The target was the transcription elongation factor GreA/GreB C-terminal domain-containing protein from Candidatus Wildermuthbacteria.

Target sequence: MEKVDNYTQNQSPVVDIGVKIEIEVNGEPQIWEIVGPGKSDILNGKISCTAPLIQCLLGRKRGEVVDSRIVGRSIKVTIRDILFSSGNMD

Starting nanobody, numbered sequentially along the chain: QVQLQESGGGLVQAGGSLRLSCAASGSISGISFMDWDRQAPGKQRELVATIYRGGSTTYADSVKGRFTISRDNAKNTVYLQMNSLKPEDTAVYYCNALNLSGSDKVDEYWGQGTQVTVSS

The two are predicted to dock like this:
């Protein structure tokens, strides 16, 4: 049985609006809170779900390594951790 | 908005060296990587070297071992050290920057280019 939601039976969150992600982009650690369209605030660590970096990660789980091609460039993103966020509406 | 300005080009004899600079103005928060590309007359633009936000680098096979890309974050500047230059390195060299995190599109920024001419 495959369900795509935030409340899987194993309690492992996926990359989606309302989580913080700890990732590595080609080896560089980054931490982002994923927010809805138009709600980004890069200086405060809030990245829109529509940002190209996040679009390639949606639905992925902790520990996954994602190889993506964006504008003809290969990037490698490692998802180190995913944490639930308390505020994802604003 | 990010603006990029290349400098450091010029005329050099084969075997010589040049260091190109790419100065960024404006906010570079969220810039995921910066590249050097080149375009020789009558040829297509070619990716030469990339530096990622975390400092890792990649190179085109034609320049490996001869060119080094680096970055000085305090100066918002990326460099291309070009050693053992060959006439086939003659081109206009362009800097560009790619932002994967700041909008719902990939933002791509380009400089105006700097001419490198390598004489035999």
């Amino acid at each position: 049985m495959e369900k795509v939601d935030n409340y899987t039976q194993n309690q492992s969150p996926v990359v989606d609006i309302g989580v913080k992600i700890e990732i590595e982009v080609n080896g560089e650690p980054q931490i982002w809170e994923i927010v809805g369209p138009g709600k980004s605030d890069i200086l405060n660590g809030k990245i829109s779900c529509t940002a190209p970096l996040i679009q390639c990660l949606l639905g992925r789980k902790r520990g996954e390594v994602v190889d993506s091609r964006i504008v003809g460039r290969s990037i490698k993103v490692t998802i180190r951790d995913i944490l639930f966020s308390s505020g994802n509406m604003d | 908005q990010v603006q990029l300005q290349e400098s450091g080009g010029g005329l050099v004899q084969a075997g010589g060296s040049l260091r190109l600079s790419c100065a960024a103005s404006g906010s570079i928060s969220g810039i995921s990587f910066m590249d050097w590309d080149r375009q020789a007359p009558g040829k297509q633009r070619e990716l030469v070297a990339t530096i990622y936000r975390g400092g890792s680098t990649t190179y085109a096979d034609s320049v490996k071992g001869r060119f080094t890309i680096s970055r000085d974050n305090a100066k918002n500047t990326v460099y291309l050290q070009m050693n053992s230059l060959k006439p086939e390195d003659t081109a206009v060299y362009y800097c560009n920057a790619l932002n994967l995190s700041g909008s719902d599109k990939v933002d791509e920024y380009w400089g105006q280019g700097t001419q490198v001419t390598v004489s035999s």

Every structure here was predicted, and every binding outcome was inferred from those models rather than measured.

## Candidate 1: positions 53 and 100

With R to K at position 53 and L to P at position 100, predicted binding dropped. In the starting binder, R53 in CDR2 only grazed the target, while L100 in CDR3 packed against target L53, I70 and I75 and shared a backbone hydrogen bond with target L53. The variant could not be placed reliably. Proline lacks an amide hydrogen and may have disrupted that bond, but neither swap was tested alone. The starting design remained the parent sequence.

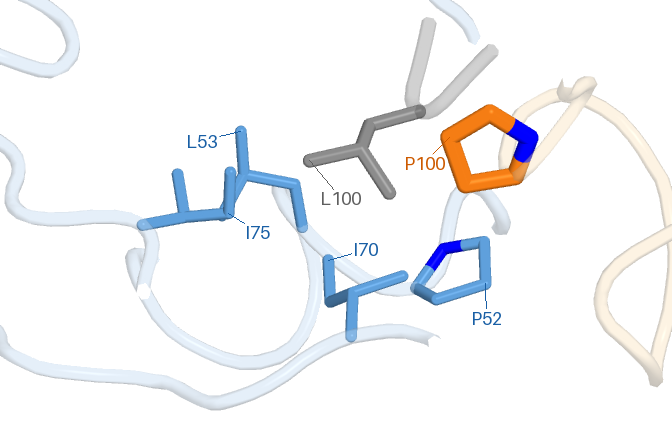
L to P at position 100 near target P52, L53, I70 and I75, with the old side chain gray, the new one orange and target residues blue. Each close-up shows one of several predicted models, with close polar atoms joined by dashes; the text counts only contacts that most of the models share.

## Candidate 2: position 101

For L in place of S at position 101, predicted affinity improved over the parent sequence. This CDR3 serine had rested against target I47 alone, whereas leucine also reached target W32, I42 and L53. The larger, nonpolar side chain probably covered a hydrophobic patch that serine had left open. The swap was carried forward.

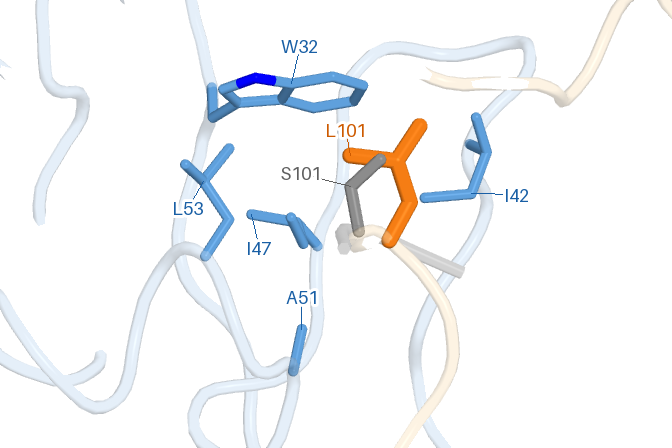
S to L at position 101, with target W32, I42, I47 and L53.

## Candidate 3: positions 100 and 104

The binder bearing L to F at position 100 and D to L at position 104 was predicted to engage the target far less tightly than the parent sequence. In CDR3, L100 had contacted target I70 and the backbone of target L53, while D104 skimmed target T50 and P52. No dependable pose emerged. The phenylalanine ring may have fitted poorly, though removing the aspartate could also have mattered. Both swaps were discarded.

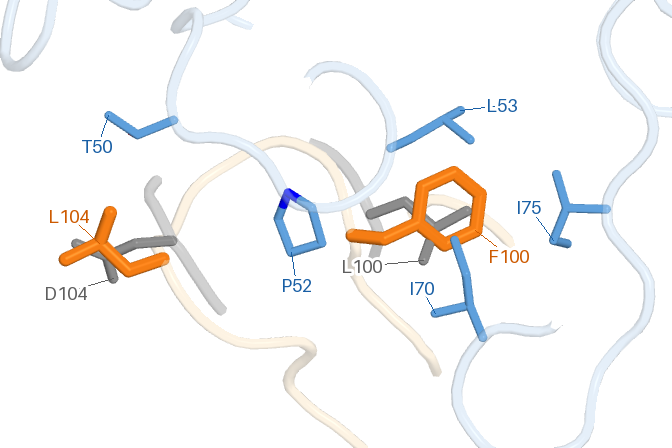
L to F at position 100 and D to L at position 104, with target T50, P52, L53 and I70.

## Candidate 4: position 54

Benchmarked against the parent sequence, the variant with G to F at position 54 ranked higher for predicted binding. This CDR2 glycine had offered only a backbone hydrogen bond to target E28. Phenylalanine kept it and lay against target strand residues E28, Q30 and W32, plausibly burying more surface. Binder R53 also gained a backbone hydrogen bond to target E28, and binder S103 a hydrogen bond to target T50. F54 joined the parent sequence.

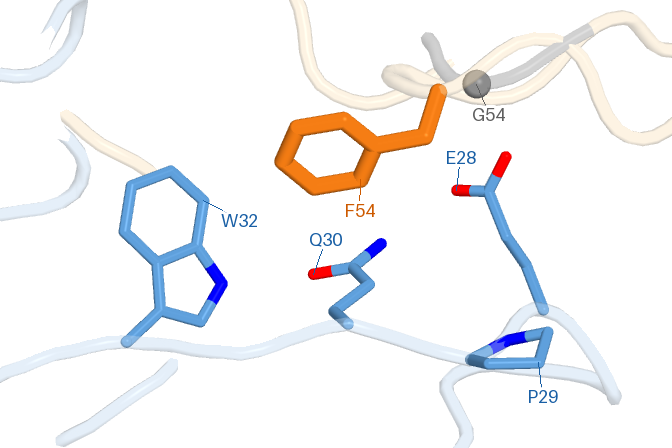
G to F at position 54, with target E28, Q30 and W32.

## Candidate 5: position 106

Given V to P at position 106, modelled binding rose. Both residues sat against target P52, I70 and V71, so proline may have helped by stiffening CDR3. Nearby contacts shifted too: binder L98 met target R73, and target T50 gained a hydrogen bond from the binder's D104 side chain while losing those with S103 and the D104 backbone. The swap was kept.

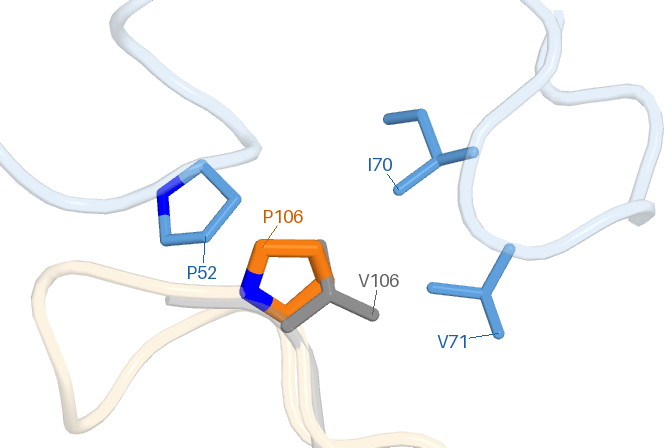
V to P at position 106, with target P52, I70 and V71.

## Candidate 6: positions 99 and 104

After N to D at position 99 and D to N at position 104, computed affinity improved over the parent sequence. Together, these swaps moved a negative charge along CDR3. Position 99 had no consistent target contact before or after, and N104 merely brushed target T50 and P52, giving up the aspartate's hydrogen bond to T50. The contacts did not explain the gain, and neither swap could be credited alone. Both were carried forward.

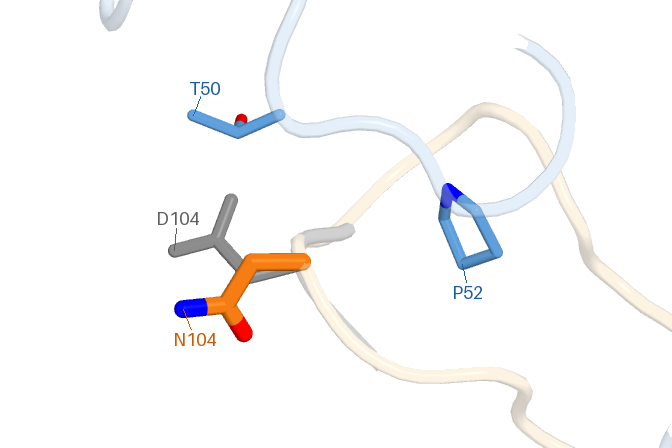
D to N at position 104, with target T50 and P52.

## Candidate 7: position 56

The binder carrying S to E at position 56 was expected to hold the target far less tightly than the parent sequence. S56 in CDR2 had hydrogen-bonded to target E28 through both backbone and side chain. Glutamate preserved the backbone bond and packing but lost the hydroxyl's bond, and its charge probably suited the acidic partner poorly. Binder L98 also lost contact with target V71. Serine stayed.

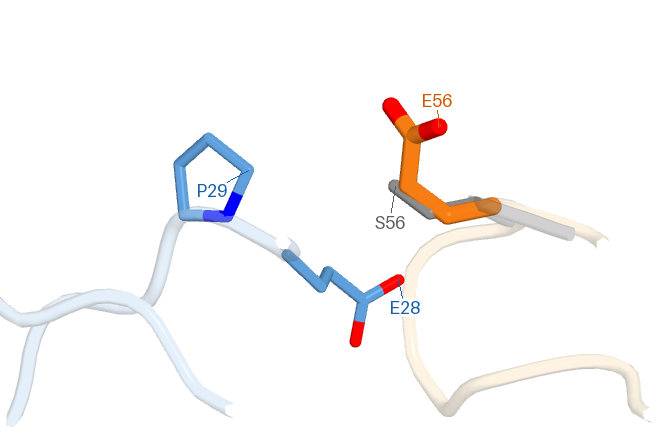
S to E at position 56, with target E28 and P29.

## Candidate 8: position 29

Compared with the parent sequence, the variant with S to H at position 29 ranked about equally for predicted binding. Serine in CDR1 had lightly touched target I42, and histidine settled against target L43. This contact with a target loop apparently added little, and the swap was not adopted.

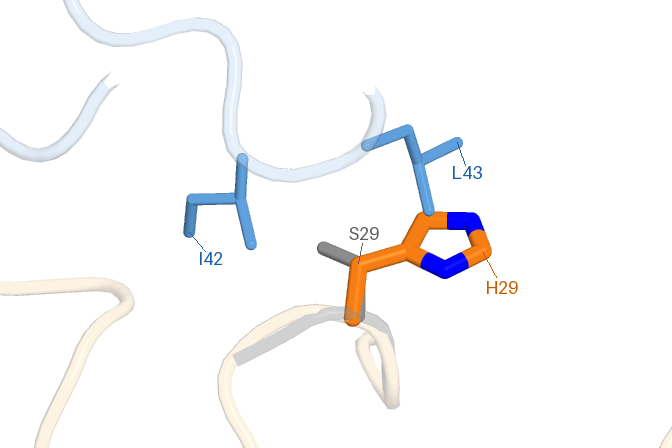
S to H at position 29, with target I42 and L43.

## Candidate 9: position 56

With S to D at position 56, predicted binding dropped sharply. Aspartate retained the backbone hydrogen bond and packing with target E28, but replaced serine's side-chain bond with a negative charge close to that glutamate. Both acidic swaps had now fared badly, suggesting that this site favored a neutral hydrogen-bond donor over a carboxylate of either length. The parent sequence was unchanged.

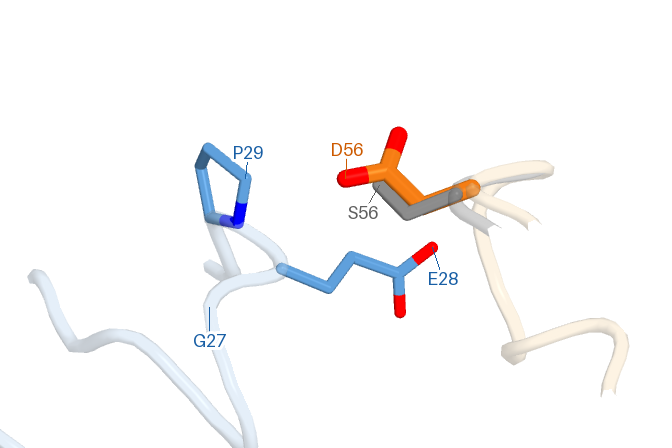
S to D at position 56, with target G27, E28 and P29.

## Candidate 10: position 103

For S to P at position 103, modelled affinity diminished greatly versus the parent sequence. The CDR3 serine had only skirted target T50, A51 and P52, and proline was similarly peripheral. The losses appeared in CDR2: binder R53 and F54 came away from target W32, and R53 lost its backbone hydrogen bond to target E28. Restricting the backbone here may have shifted how the whole binder sat. The swap was dropped.

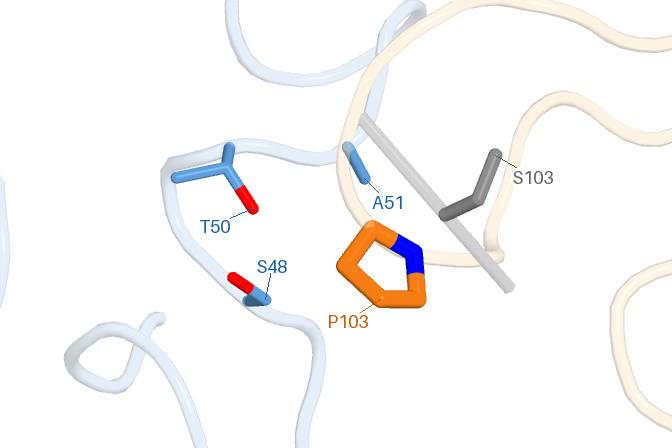
S to P at position 103, with target S48, T50 and A51.

## Candidate 11: position 55

The binder bearing G to L at position 55 was predicted to engage the target much less tightly than the parent sequence. This CDR2 position kept its backbone hydrogen bond to target E28, but leucine added no packing, and binder L100 lost contact with target P52. Those changes hardly explained so large a decline. Perhaps the turn needed a backbone shape that glycine adopts more easily. G55 was retained.

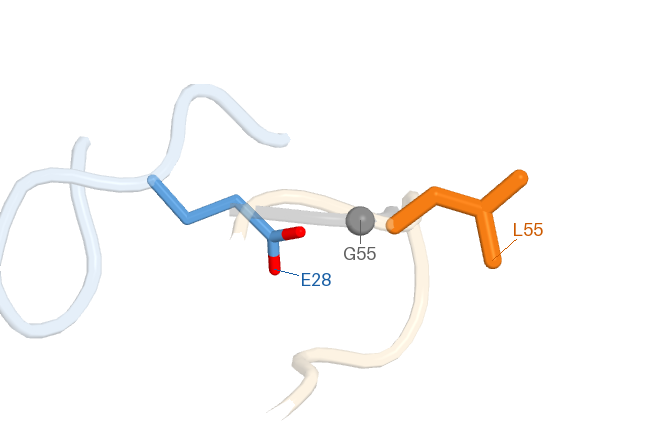
G to L at position 55, with target E28.

## Candidate 12: positions 54 and 101

Against the parent sequence, the variant with F to G at position 54 and L to F at position 101 ranked far lower for computed binding. F101 touched the same target residues as leucine, while G54 gave up the ring's packing on target E28, Q30 and W32. Hydrogen bonds from binder Y52 to target N26, and from the binder's R53 and G55 backbones to target E28, also disappeared.

Binder R53 gained a hydrogen bond to the target I42 backbone, and binder L100 packed against target L53, evidently without compensating. Candidate 4 pointed to removal of F54 as a likely cause, although F101 may have contributed. Neither swap was kept.

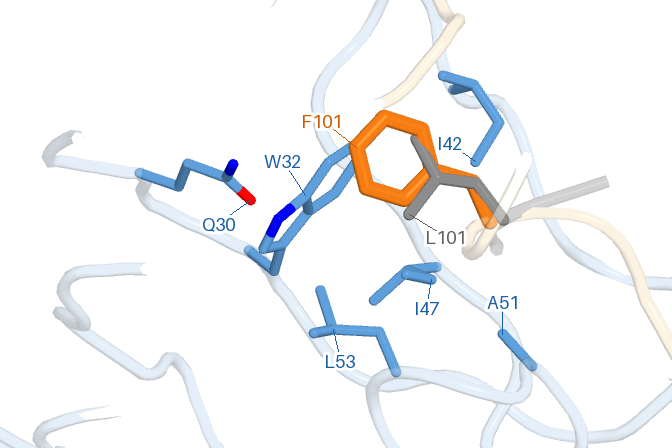
L to F at position 101, with target W32, I42, I47 and L53.

## Candidate 13: positions 30 and 100

Given G to V at position 30 and L to S at position 100, expected binding fell steeply. G30 in CDR1 had scarcely reached target I42, whereas binder L100 had nestled against target P52 and I70 and paired with the backbone of target L53. The new pose was too uncertain to interpret. Losing leucine's hydrophobic surface was a plausible cause, but the valine could not be ruled out. Both swaps were set aside.

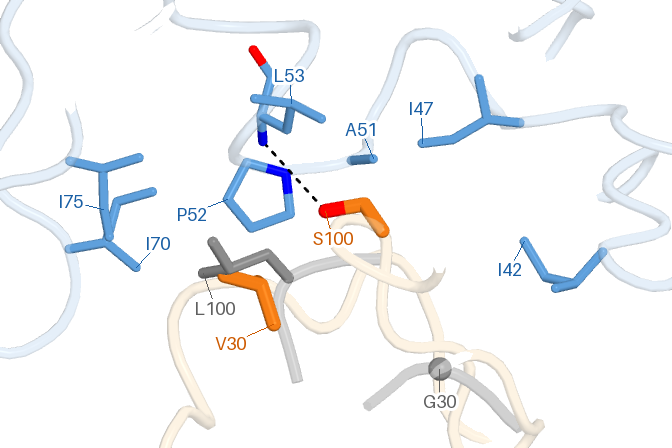
L to S at position 100 and G to V at position 30, with target I42, P52, L53 and I70.

## Candidate 14: position 53

After R to T at position 53, predicted affinity was greatly diminished versus the parent sequence. Arginine had leaned on target W32 and made a backbone hydrogen bond to target E28; threonine held no lasting contact. Binder Y52 also lost its hydrogen bond to target N26, and binder F54 its bond and packing with target E28. The short, branched side chain seemed to unsettle the surrounding stretch of CDR2. Arginine stayed.

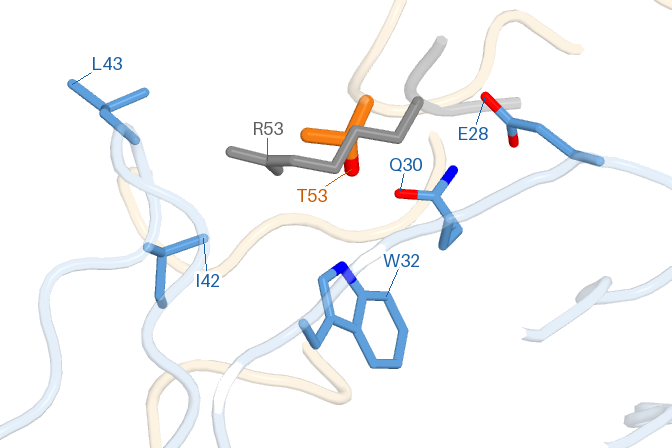
R to T at position 53, with target E28, Q30, W32 and I42.

## Candidate 15: positions 33 and 103

The binder with F to Y at position 33 and S to F at position 103 was modelled as engaging the target far less tightly than the parent sequence. F33 in CDR1 had pressed against target R73 and I75, while binder S103 lay at the fringe of target T50, A51 and P52. No trustworthy pose showed whether the added hydroxyl, the added bulk in CDR3 or both were responsible. The parent sequence stood.

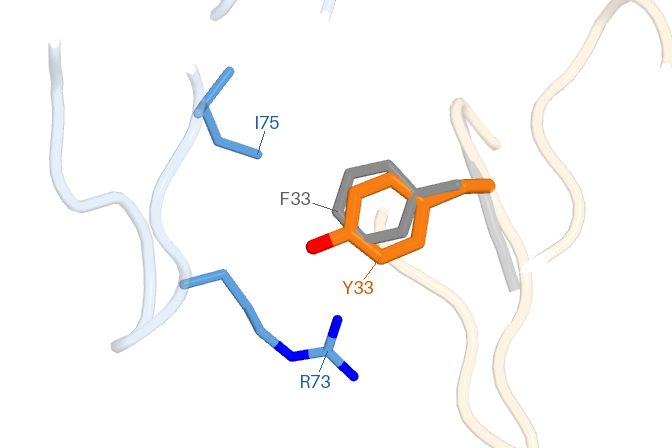
F to Y at position 33, with target R73 and I75.

## Candidate 16: position 54

Benchmarked against the parent sequence, the variant with F to T at position 54 ranked much lower for predicted binding. Threonine touched and hydrogen-bonded to target E28, but lacked phenylalanine's backbone bond and its reach to target Q30 and W32. Binder Y52 lost its hold on target N26, and binder R53 its backbone bond to target E28. Like glycine, threonine was probably too small to cover this surface, and the swap was rejected.

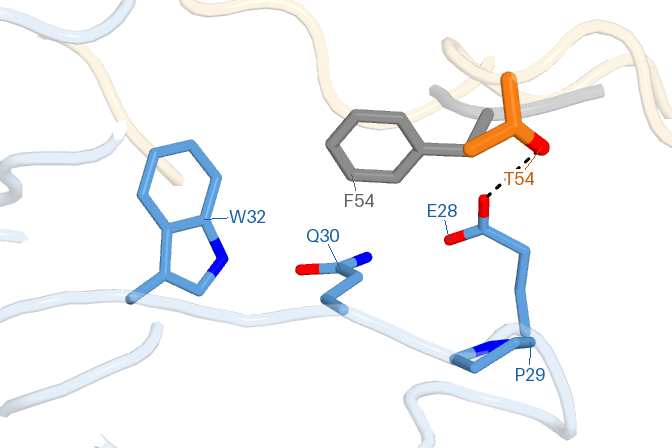
F to T at position 54, with target E28, Q30 and W32.

## What the predictions favored

Candidate 6 was the best design overall, with predicted binding far above the start. It carried G to F at position 54, N to D at position 99, S to L at position 101, D to N at position 104 and V to P at position 106.

Final sequence: QVQLQESGGGLVQAGGSLRLSCAASGSISGISFMDWDRQAPGKQRELVATIYRFGSTTYADSVKGRFTISRDNAKNTVYLQMNSLKPEDTAVYYCNALDLLGSNKPDEYWGQGTQVTVSS

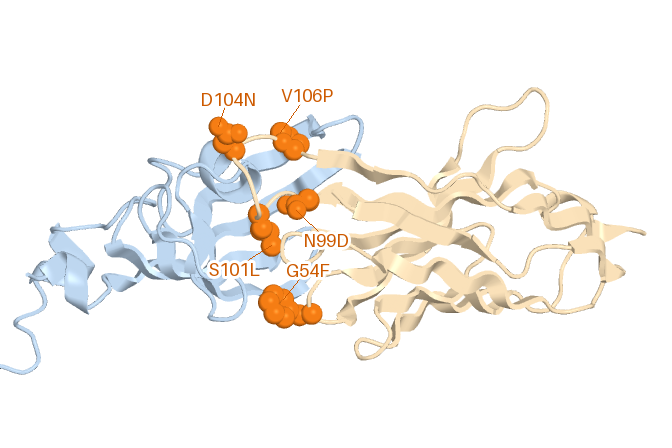
The final complex, with the target pale blue, the binder pale orange and side chains that differ from the start as orange spheres.

In CDR2, the predictions favored a backbone hydrogen-bonded to target E28 from positions 53 through 56. The preferred residues were a long arginine at 53 and an aromatic ring at 54, both against target W32, then glycine at 55 and a small hydroxyl donor at 56. Binder Y52 bonded to target N26 alongside them.

In CDR3, they favored nonpolar side chains: L101 on the patch formed by target W32, I42, I47 and L53, with L98, L100 and P106 around target P52, I70 and V71. D99 and N104 were supported only as a pair. In CDR1, F33 covered target R73 and I75, and D35, which was never varied, formed a salt bridge with target R73.

The predictions argued against acidic residues at binder position 56, small ones at 54, threonine at 53, leucine at 55 and proline at 103. They also favored leaving L100 and F33 alone, with less certainty, since those residues were only ever replaced alongside another swap.